The target is 4a-hydroxytetrahydrobiopterin dehydratase from Planctomycetota.

Target sequence: MTERKRCKPCEGGVPKLTPAEAVEQGKETPLWEIDDESLAITRTFKCNRFTDAVELINKIAEIAEDQGHHPDLHLTGYRNLKVLLTTHAISGLSENDFIVAGDIDRVCGS

Starting antibody Fv, with VH and VL each numbered sequentially: VH: QVQLVQSGAEVKKPGSSVKVSCKASGYDFSDYRMHWVRQAPGQGLEWIGWIYPERDAIEYNEKFKGKATITADESTNTAYMELSSLRSEDTAVYYCARSKRTSPDNYWGQGTLVTVSS VL: DIQMTQSPSTLSASVGDRVTITCRSSQSLLVKPNLYYLEWYQQKPGKAPKLLIYKASNLASGVPARFSGSGSGTEFTLTISSLQPDDFATYYCFQQMSSPLTFGQGTKVEVK

Predicted starting complex, target first:
Amino acid sequence: MTERKRCKPCEGGVPKLTPAEAVEQGKETPLWEIDDESLAITRTFKCNRFTDAVELINKIAEIAEDQGHHPDLHLTGYRNLKVLLTTHAISGLSENDFIVAGDIDRVCGS
Amino acid sequence: QVQLVQSGAEVKKPGSSVKVSCKASGYDFSDYRMHWVRQAPGQGLEWIGWIYPERDAIEYNEKFKGKATITADESTNTAYMELSSLRSEDTAVYYCARSKRTSPDNYWGQGTLVTVSS
Amino acid sequence: DIQMTQSPSTLSASVGDRVTITCRSSQSLLVKPNLYYLEWYQQKPGKAPKLLIYKASNLASGVPARFSGSGSGTEFTLTISSLQPDDFATYYCFQQMSSPLTFGQGTKVEVK
């Protein structure tokens, strides 16, 4: 059983990951795409129904509030949910982005 | 045709400020980093920072924090760099450049000469 | 900070010569196997730099095949297989692995 990691506050100066560090962190979240500029990670969910997508949004919201780190949520085409994680305070990726990505994957895997 | 057109040469007095513009055309302005690079007379290239409008992301070389302010106007596809508290050491050609790490294409503005003299 | 050191600083050559310029980084530029964020630029007096090589070894659009890049880890080379009159210029390496992004100090290739 993998221990759940905790996000660190962004105001404390969380480290910005280099491209190499982002690739290493991404090994634990292989379903998430690291963008070409290493500034964000994304995962797209094609749900069955609109209400299934909204339910997933609510589960993600609980994770985000609990971790204190919030993704962008893009619901389009009534059932396509794109989740984008980035750390705005540092204009890039931090460990927090991968922690929340992992939490989201575990909810979807259950 | 991708094109970056910069504002014209400037002659400034010490202590003043200057705002250099870089108007982009021929591509999706917001989806690329726009870099600012300087070259002092007879010197090499020095990275100042970049802005990535779609990501609301910006990064500065620590050396230029407090000296340079980088902004973008997506409605006019124009990037700006303002230099404050100008000194003679700020005399240089300033370039904007669009790039991605993985792209075979890279585009530069023509450069803007900023001369700081009393 | 990743420092980029080029050698030589100045190189005198004749048309037809094979020219090799070396760039050494103070830290590895390896992102993942076979991926390095290292670029080479050419600059002529009064002109903006022009991209020659990206990702250490990939030829940029419209660049003649006589240019090539190689290297790994912390040491990279730009090679011009047969120098042409258009190739007398200053060359810079540039890393995009870690902020601040940094150029090498430049290598001027001039007529012998």
């Amino acid at each position: 059983m993998t221990e759940r990691k905790r996000c660190k506050p962004c105001e404390g100066g969380v480290p910005k990951l280099t491209p190499a560090e982002a690739v290493e962190q991404g090994k634990e979240t292989p379903l998430w795409e690291i963008d070409d500029e290493s500034l964000a990670i994304t995962r797209t969910f094609k749900c069955n129904r609109f209400t299934d997508a909204v339910e997933l949004i609510n589960k993600i919201a609980e994770i985000a509030e609990d971790q204190g780190h919030h993704p962008d949520l893009h619901l389009t085409g009534y059932r396509n949910l794109k989740v984008l994680l980035t750390t705005h305070a540092i204009s890039g990726l931090s460990e927090n982005d991968f922690i929340v990505a992992g939490d989201i994957d575990r909810v979807c895997g259950s | 045709q991708v094109q970056l057109v910069q504002s014209g040469a400037e002659v400034k007095k010490p202590g003043s400020s200057v705002k250099v513009s870089c108007k982009a055309s021929g591509y999706d302005f917001s989806d690329y980093r726009m870099h600012w690079v300087r070259q002092a007379p007879g010197q090499g290239l020095e990275w100042i920072g970049w802005i990535y409008p779609e990501r609301d992301a910006i990064e500065y070389n620590e050396k230029f924090k407090g000296k340079a302010t980088i902004t973008a106007d997506e409605s006019t596809n124009t990037a700006y760099m303002e230099l404050s508290s100008l000194r003679s050491e700020d005399t240089a050609v300033y370039y904007c450049a669009r790039s991605k790490r993985t792209s075979p294409d890279n585009y530069w503005g023509q450069g803007t000469l900023v001369t700081v003299s009393s | 900070d990743i420092q980029m050191t080029q050698s030589p600083s100045t190189l005198s050559a004749s048309v037809g010569d094979r020219v090799t310029i070396t760039c050494r980084s103070s830290q590895s530029l390896l992102v993942k196997p076979n991926l390095y964020y290292l670029e080479w630029y050419q600059q002529k007096p009064g002109k903006a730099p022009k991209l020659l090589i990206y990702k250490a070894s990939n030829l940029a659009s419209g660049v003649p095949a006589r240019f090539s890049g190689s290297g790994s880890g912390t040491e990279f080379t730009l090679t011009i297989s047969s120098l042409q009159p258009d190739d007398f210029a200053t060359y810079y390496c540039f890393q995009q692995m870690s902020s601040p992004l940094t150029f090498g100090q430049g290598t001027k290739v001039e007529v012998k």

All structures and binding changes described here came from computational prediction, and none was observed in an experiment.

## Mutant 1: VH R55F

The first mutation, VH R55F in CDR-H2, was predicted to destabilize the complex relative to the starting design, which served as the baseline. The arginine had formed a salt bridge with D35, an acidic residue in a target loop. With phenylalanine in its place, the model could not settle on a reliable binding pose, so there were no new contacts to interpret.

Phenylalanine has neither a charge nor a side-chain hydrogen-bond donor, and a wholly nonpolar ring may have been a poor neighbor for the carboxylate. The baseline kept R55.

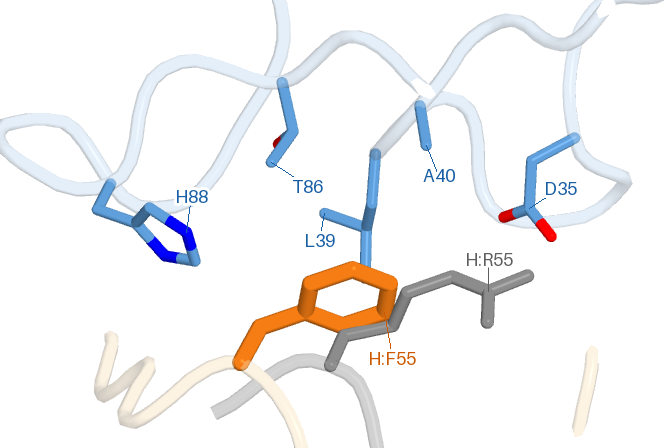
VH R55F is shown with target D35, L39, A40, T86 and H88, with the old side chain in gray, the new one in orange and the target residues in blue. These views use one predicted model apiece and draw its polar contacts as dashes; some don't hold up in repeat predictions, and the text doesn't count them.

## Mutant 2: VL Y37K

In CDR-L1, VL Y37K was computed to be strongly unfavorable. The tyrosine had packed against P19, a helical residue of the target, whereas the lysine mutant could not be placed on the target with confidence.

Proline presents a compact ring of carbon and hydrogen that sits well against an aromatic face. Lysine is narrow, flexible and charged, and probably could not supply that surface. The mutation was discarded.

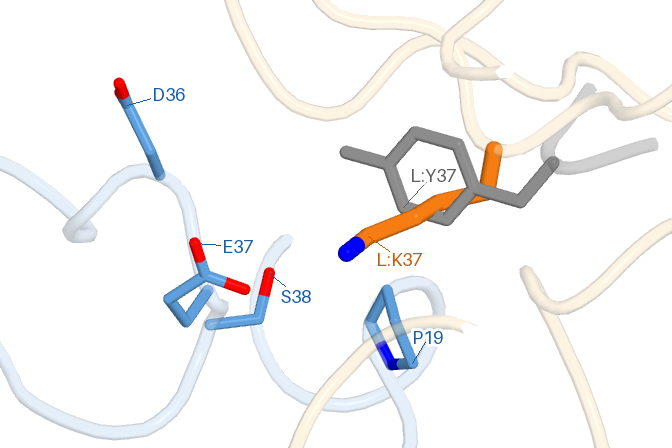
The site of VL Y37K, with target P19, D36, E37 and S38.

## Mutant 3: VH R55H

Histidine at VH position 55, the mutation R55H, was predicted to be tolerated, with little change from the baseline. The salt bridge to target D35 disappeared, and the histidine packed against target L39 instead.

This put the phenylalanine result in perspective: losing the salt bridge did not necessarily carry a penalty. Histidine offers a ring for packing while remaining polar, which may have suited a position near both a leucine and an aspartate. As there was no gain, R55 stayed.

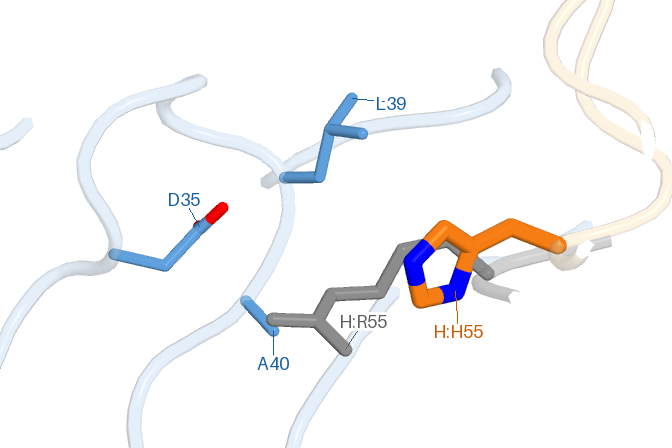
VH R55H in close-up, alongside target D35, L39 and A40.

## Mutant 4: VH R33M

VH R33M, in CDR-H1, was predicted to stabilize the complex. The arginine had engaged target E37 through a salt bridge, a hydrogen bond to its backbone and side-chain packing. Methionine gave up the polar interactions, kept the packing against E37 and also reached target L39. Elsewhere, VH K100 lost its packing against E37.

A list of contacts would hardly have suggested an improvement. One possible explanation is that charged groups must shed water to enter an interface, and a salt bridge does not always repay that cost. A nonpolar side chain could rest against the aliphatic part of the glutamate more cheaply. This mutant became the baseline.

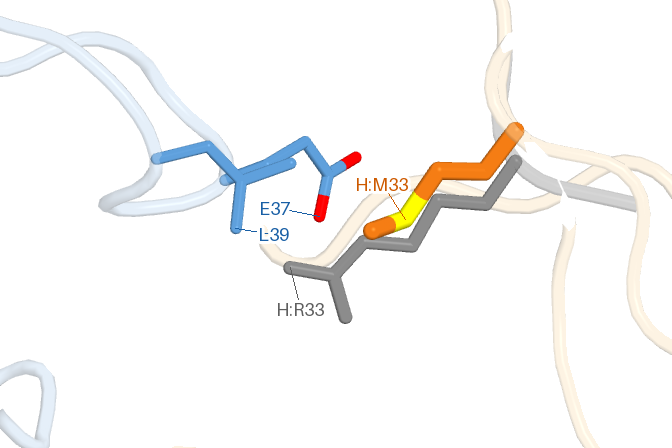
VH R33M and the nearby target residues E37 and L39.

## Mutant 5: VL M97Y

On the new baseline, the CDR-L3 mutation VL M97Y was computed to be favorable. Methionine had packed against target P19 and A20. Tyrosine preserved that packing, extended it to target T18 and formed a hydrogen bond with the threonine. In CDR-H3, VH R101 also gained a hydrogen bond to target S38.

Tyrosine combines a broad ring with a polar hydroxyl, a plausible match for a patch where a threonine adjoins small nonpolar residues. The contributions of the packing and the new hydrogen bonds could not be separated. VL M97Y was carried forward with VH R33M.

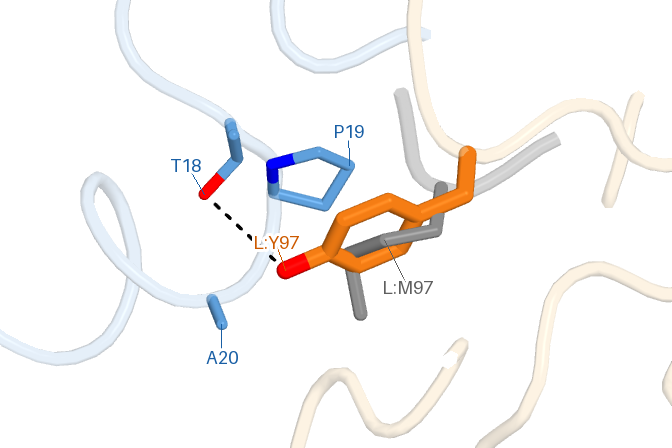
VL M97Y beside target T18, P19 and A20.

## Mutant 6: VL Y37I

The model predicted VL Y37I to be severely damaging. Where tyrosine had rested against target P19, isoleucine made no persistent contact with the target.

Lysine's charge might have been blamed for the earlier result here, but isoleucine is uncharged and hydrophobic. Hydrophobicity alone was evidently insufficient. A shorter, β-branched side chain probably lacked the reach and flat face needed to meet the proline. The baseline retained Y37.

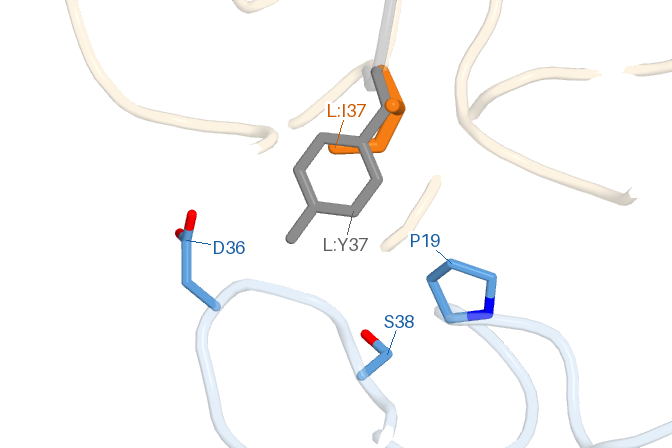
A close view of VL Y37I with target P19, D36 and S38.

## Mutant 7: VH A57G

For VH A57G in CDR-H2, the computed effect was essentially neutral. Alanine had packed against S91, in a target loop, and glycine only grazed that residue.

The mutation removed a single methyl group, so the result suggested that this small contact had been contributing little. It did not show whether the position could contribute more with a different side chain. The baseline was unchanged.

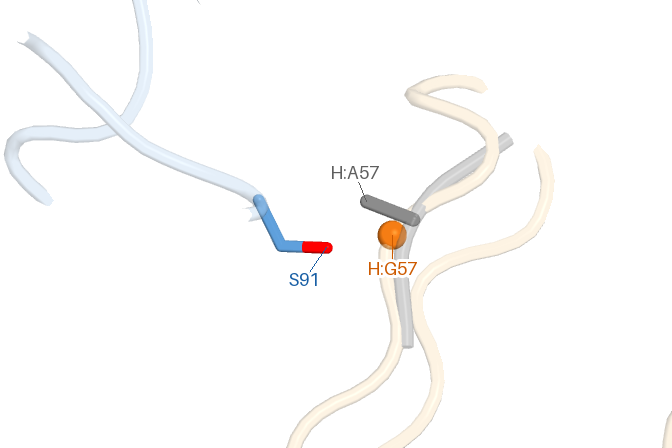
VH A57G next to target S91.

## Mutant 8: VL L30V

Shortening a CDR-L1 side chain with VL L30V was predicted to be tolerated, bringing no clear gain or loss. Leucine and valine each made only glancing contact with target A20.

A residue can belong to a CDR and still lie at the margin of the interface. There was little packing to lose here, which probably explained the indifference to size and branching. L30 was kept.

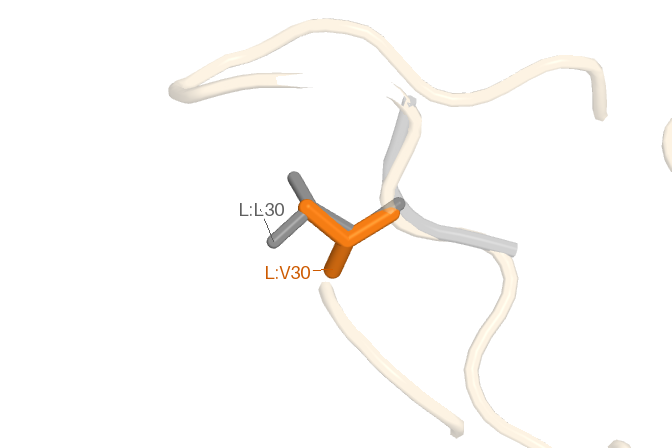
VL L30V, with no target residue near enough to be drawn.

## Mutant 9: VH K100R

The CDR-H3 mutation VH K100R was predicted to leave the stability of the complex about the same. In the baseline at this stage, lysine packed against target D36 and formed a salt bridge with it. Arginine kept the packing but not the bridge.

Conserving a charge did not conserve its interaction, perhaps because a guanidinium group needs a different geometry from an amino group. The neutral result suggested that this salt bridge added little on balance. Lysine remained in the baseline.

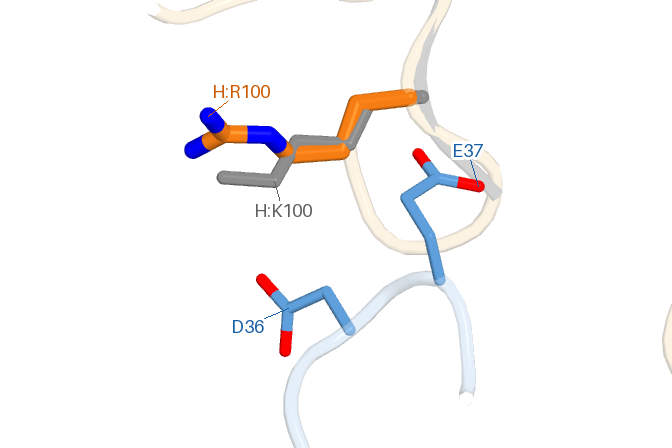
VH K100R shown with target D36 and E37.

## Mutant 10: VL V31H

VL V31H, in CDR-L1, was predicted to destabilize the complex greatly. Valine had packed against target P19, and with histidine the model gave no trustworthy arrangement of the partners.

The larger, more polar imidazole may have crowded a place suited to a compact hydrophobic group, although one substitution could not distinguish size from polarity. It also showed that a ring was not welcome at every position around the proline. The mutation was not adopted.

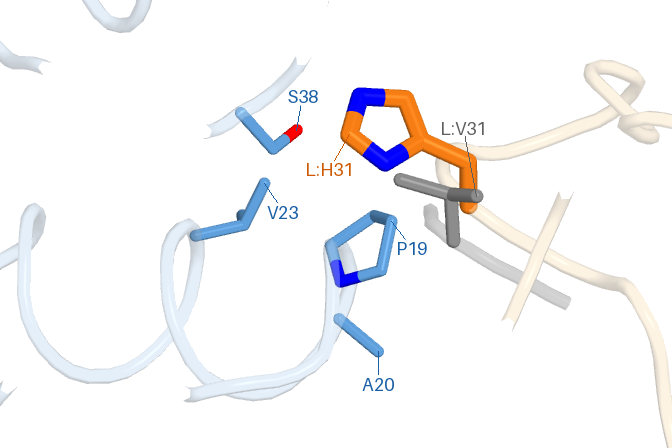
The surroundings of VL V31H, including target P19, A20, V23 and S38.

## Mutant 11: VL L30E

Introducing a negative charge with VL L30E was computed to make no appreciable difference. Like the leucine before it, glutamate merely brushed target A20.

Together with valine, this indicated a permissive position whose side chain probably lay largely outside the interface. The contrast with VL V31 was instructive, since immediate neighbors in a loop can point in different directions and face very different constraints. The baseline again kept L30.

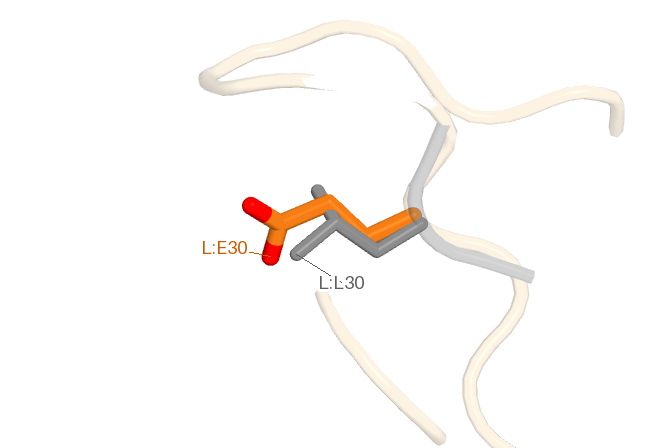
VL L30E in close-up, with no target residue within drawing distance.

## Mutant 12: VH M33L

VH M33L was predicted to be tolerated, performing about as well as the baseline. At this stage methionine packed against target E37, without its earlier contact to L39, and leucine did the same.

The earlier predicted gain over arginine therefore seemed to require neither sulfur nor an unbranched chain. A medium-sized nonpolar residue against the glutamate was the common feature. With nothing to choose between them, M33 stayed.

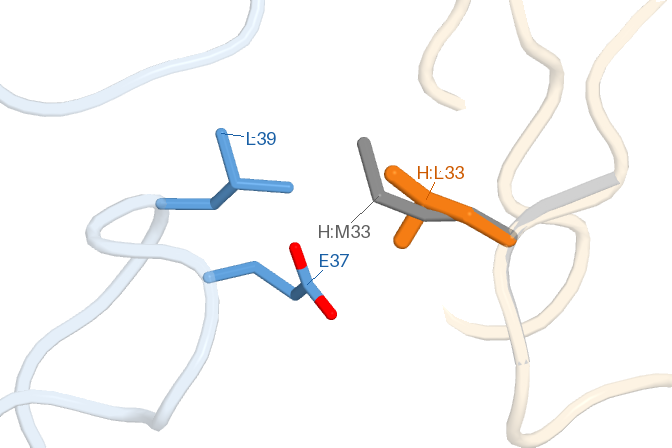
VH M33L together with target E37 and L39.

## Mutant 13: VH A57M

Enlarging the CDR-H2 side chain with VH A57M was predicted to be advantageous. Alanine had packed only against target S91. Methionine kept that contact and extended to T86 and H88 in the same region of the target.

A long, flexible side chain can adapt to an uneven surface, including the methyl group of a threonine and the ring of a histidine. This reading also fitted the glycine result: both small residues had probably left available surface unused. The mutation joined VH R33M and VL M97Y in the baseline.

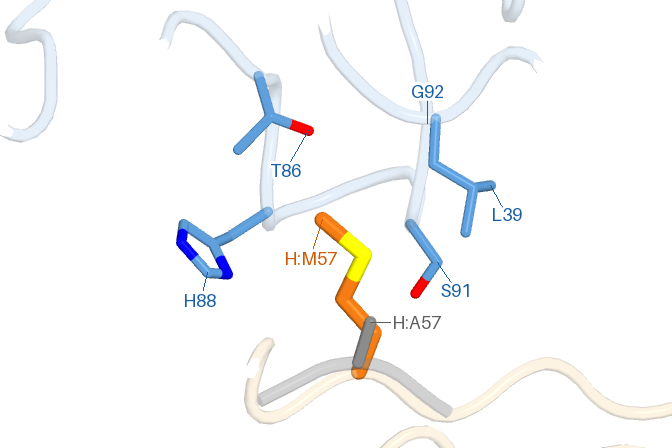
VH A57M among target L39, T86, H88, S91 and G92.

## Mutant 14: VL Y37F

Removing a hydroxyl through VL Y37F was computed to be neither favorable nor unfavorable. Phenylalanine packed against target P19, as tyrosine had.

This comparison separated the ring from its substituent. Lysine and isoleucine had both been predicted to be very damaging, while phenylalanine was an adequate replacement, so the aromatic ring appeared to be what mattered. Y37 was retained.

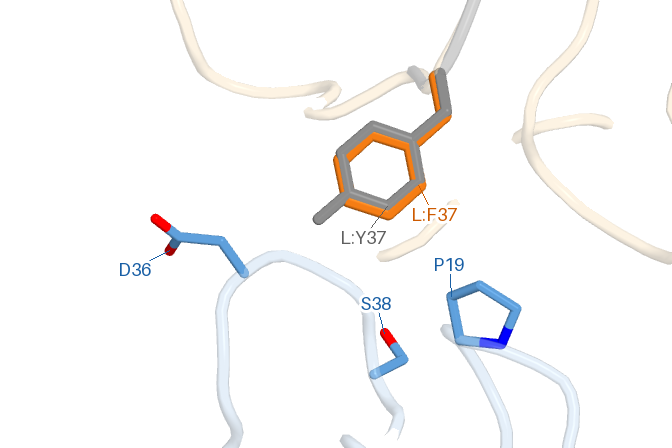
VL Y37F, drawn with target P19, D36 and S38.

## Mutant 15: VH K100R

Repeated on the baseline that now contained VH M57, VH K100R was again predicted to be tolerated without a gain. Lysine had both packed against target D36 and formed a salt bridge with it. This time arginine lost both interactions and made only a faint contact with target E37.

Similar outcomes with different arginine contacts suggested that the modelled complex depended little on the precise interactions at this position. K100 stayed.

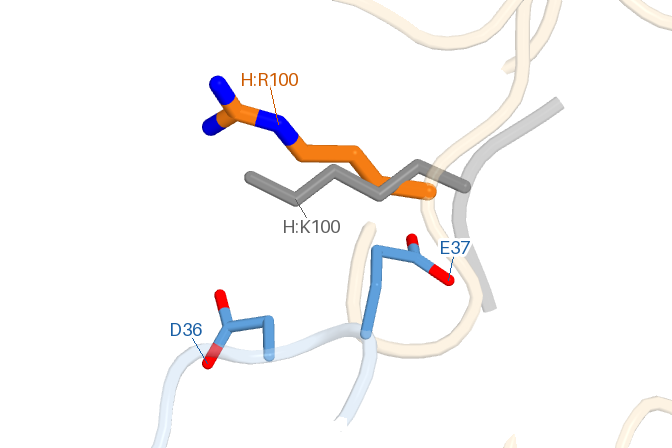
The position of VH K100R relative to target D36 and E37.

## The resulting design and what the target favors

The best design carried VH R33M, VH A57M and VL M97Y. It was predicted to form a far more stable complex than the starting antibody, although confidence in its modelled interface was only moderate.

Final sequence: VH: QVQLVQSGAEVKKPGSSVKVSCKASGYDFSDYMMHWVRQAPGQGLEWIGWIYPERDMIEYNEKFKGKATITADESTNTAYMELSSLRSEDTAVYYCARSKRTSPDNYWGQGTLVTVSS VL: DIQMTQSPSTLSASVGDRVTITCRSSQSLLVKPNLYYLEWYQQKPGKAPKLLIYKASNLASGVPARFSGSGSGTEFTLTISSLQPDDFATYYCFQQYSSPLTFGQGTKVEVK

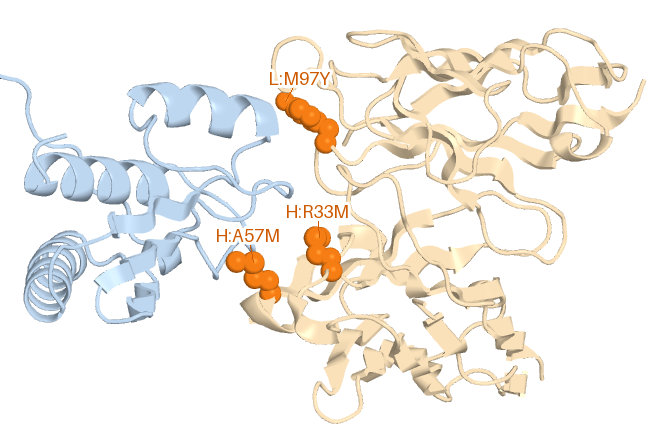
The whole final complex, with the target in pale blue, the binder in pale orange and the side chains that differ from the start as orange spheres.

Around target T18, P19 and A20, the predictions favored close packing by VL, and this was the most sensitive region tested. The preferred combination was an aromatic ring at VL 37, either tyrosine or phenylalanine, the compact valine at VL 31, and a tyrosine at VL 97 that could both pack and form a hydrogen bond. Lysine or isoleucine at VL 37 and histidine at VL 31 were the substitutions most to be avoided. VL 30 accepted both nonpolar and acidic side chains.

At the target loop from D35 to L39, the predictions favored methionine or leucine at VH 33, even though the arginine there had paired with E37. VH 55 accepted arginine or histidine but disfavored phenylalanine, and VH 100 accepted either lysine or arginine. Near target T86, H88 and S91, methionine at VH 57 was preferred to a very small residue.

Other positions supported the final model but were never mutated, so their requirements remained untested. VH W50 and Y52 packed against target L39, VH E59 paired with target K16, and the backbone of VH I58 formed a hydrogen bond with target S91. VH R101 and T102 supplied polar contacts along target D36 to S38.

Overall, the predictions favored preserving the packing around target P19 and extending well-fitted, uncharged side chains onto nearby surface, rather than keeping every salt bridge for its own sake.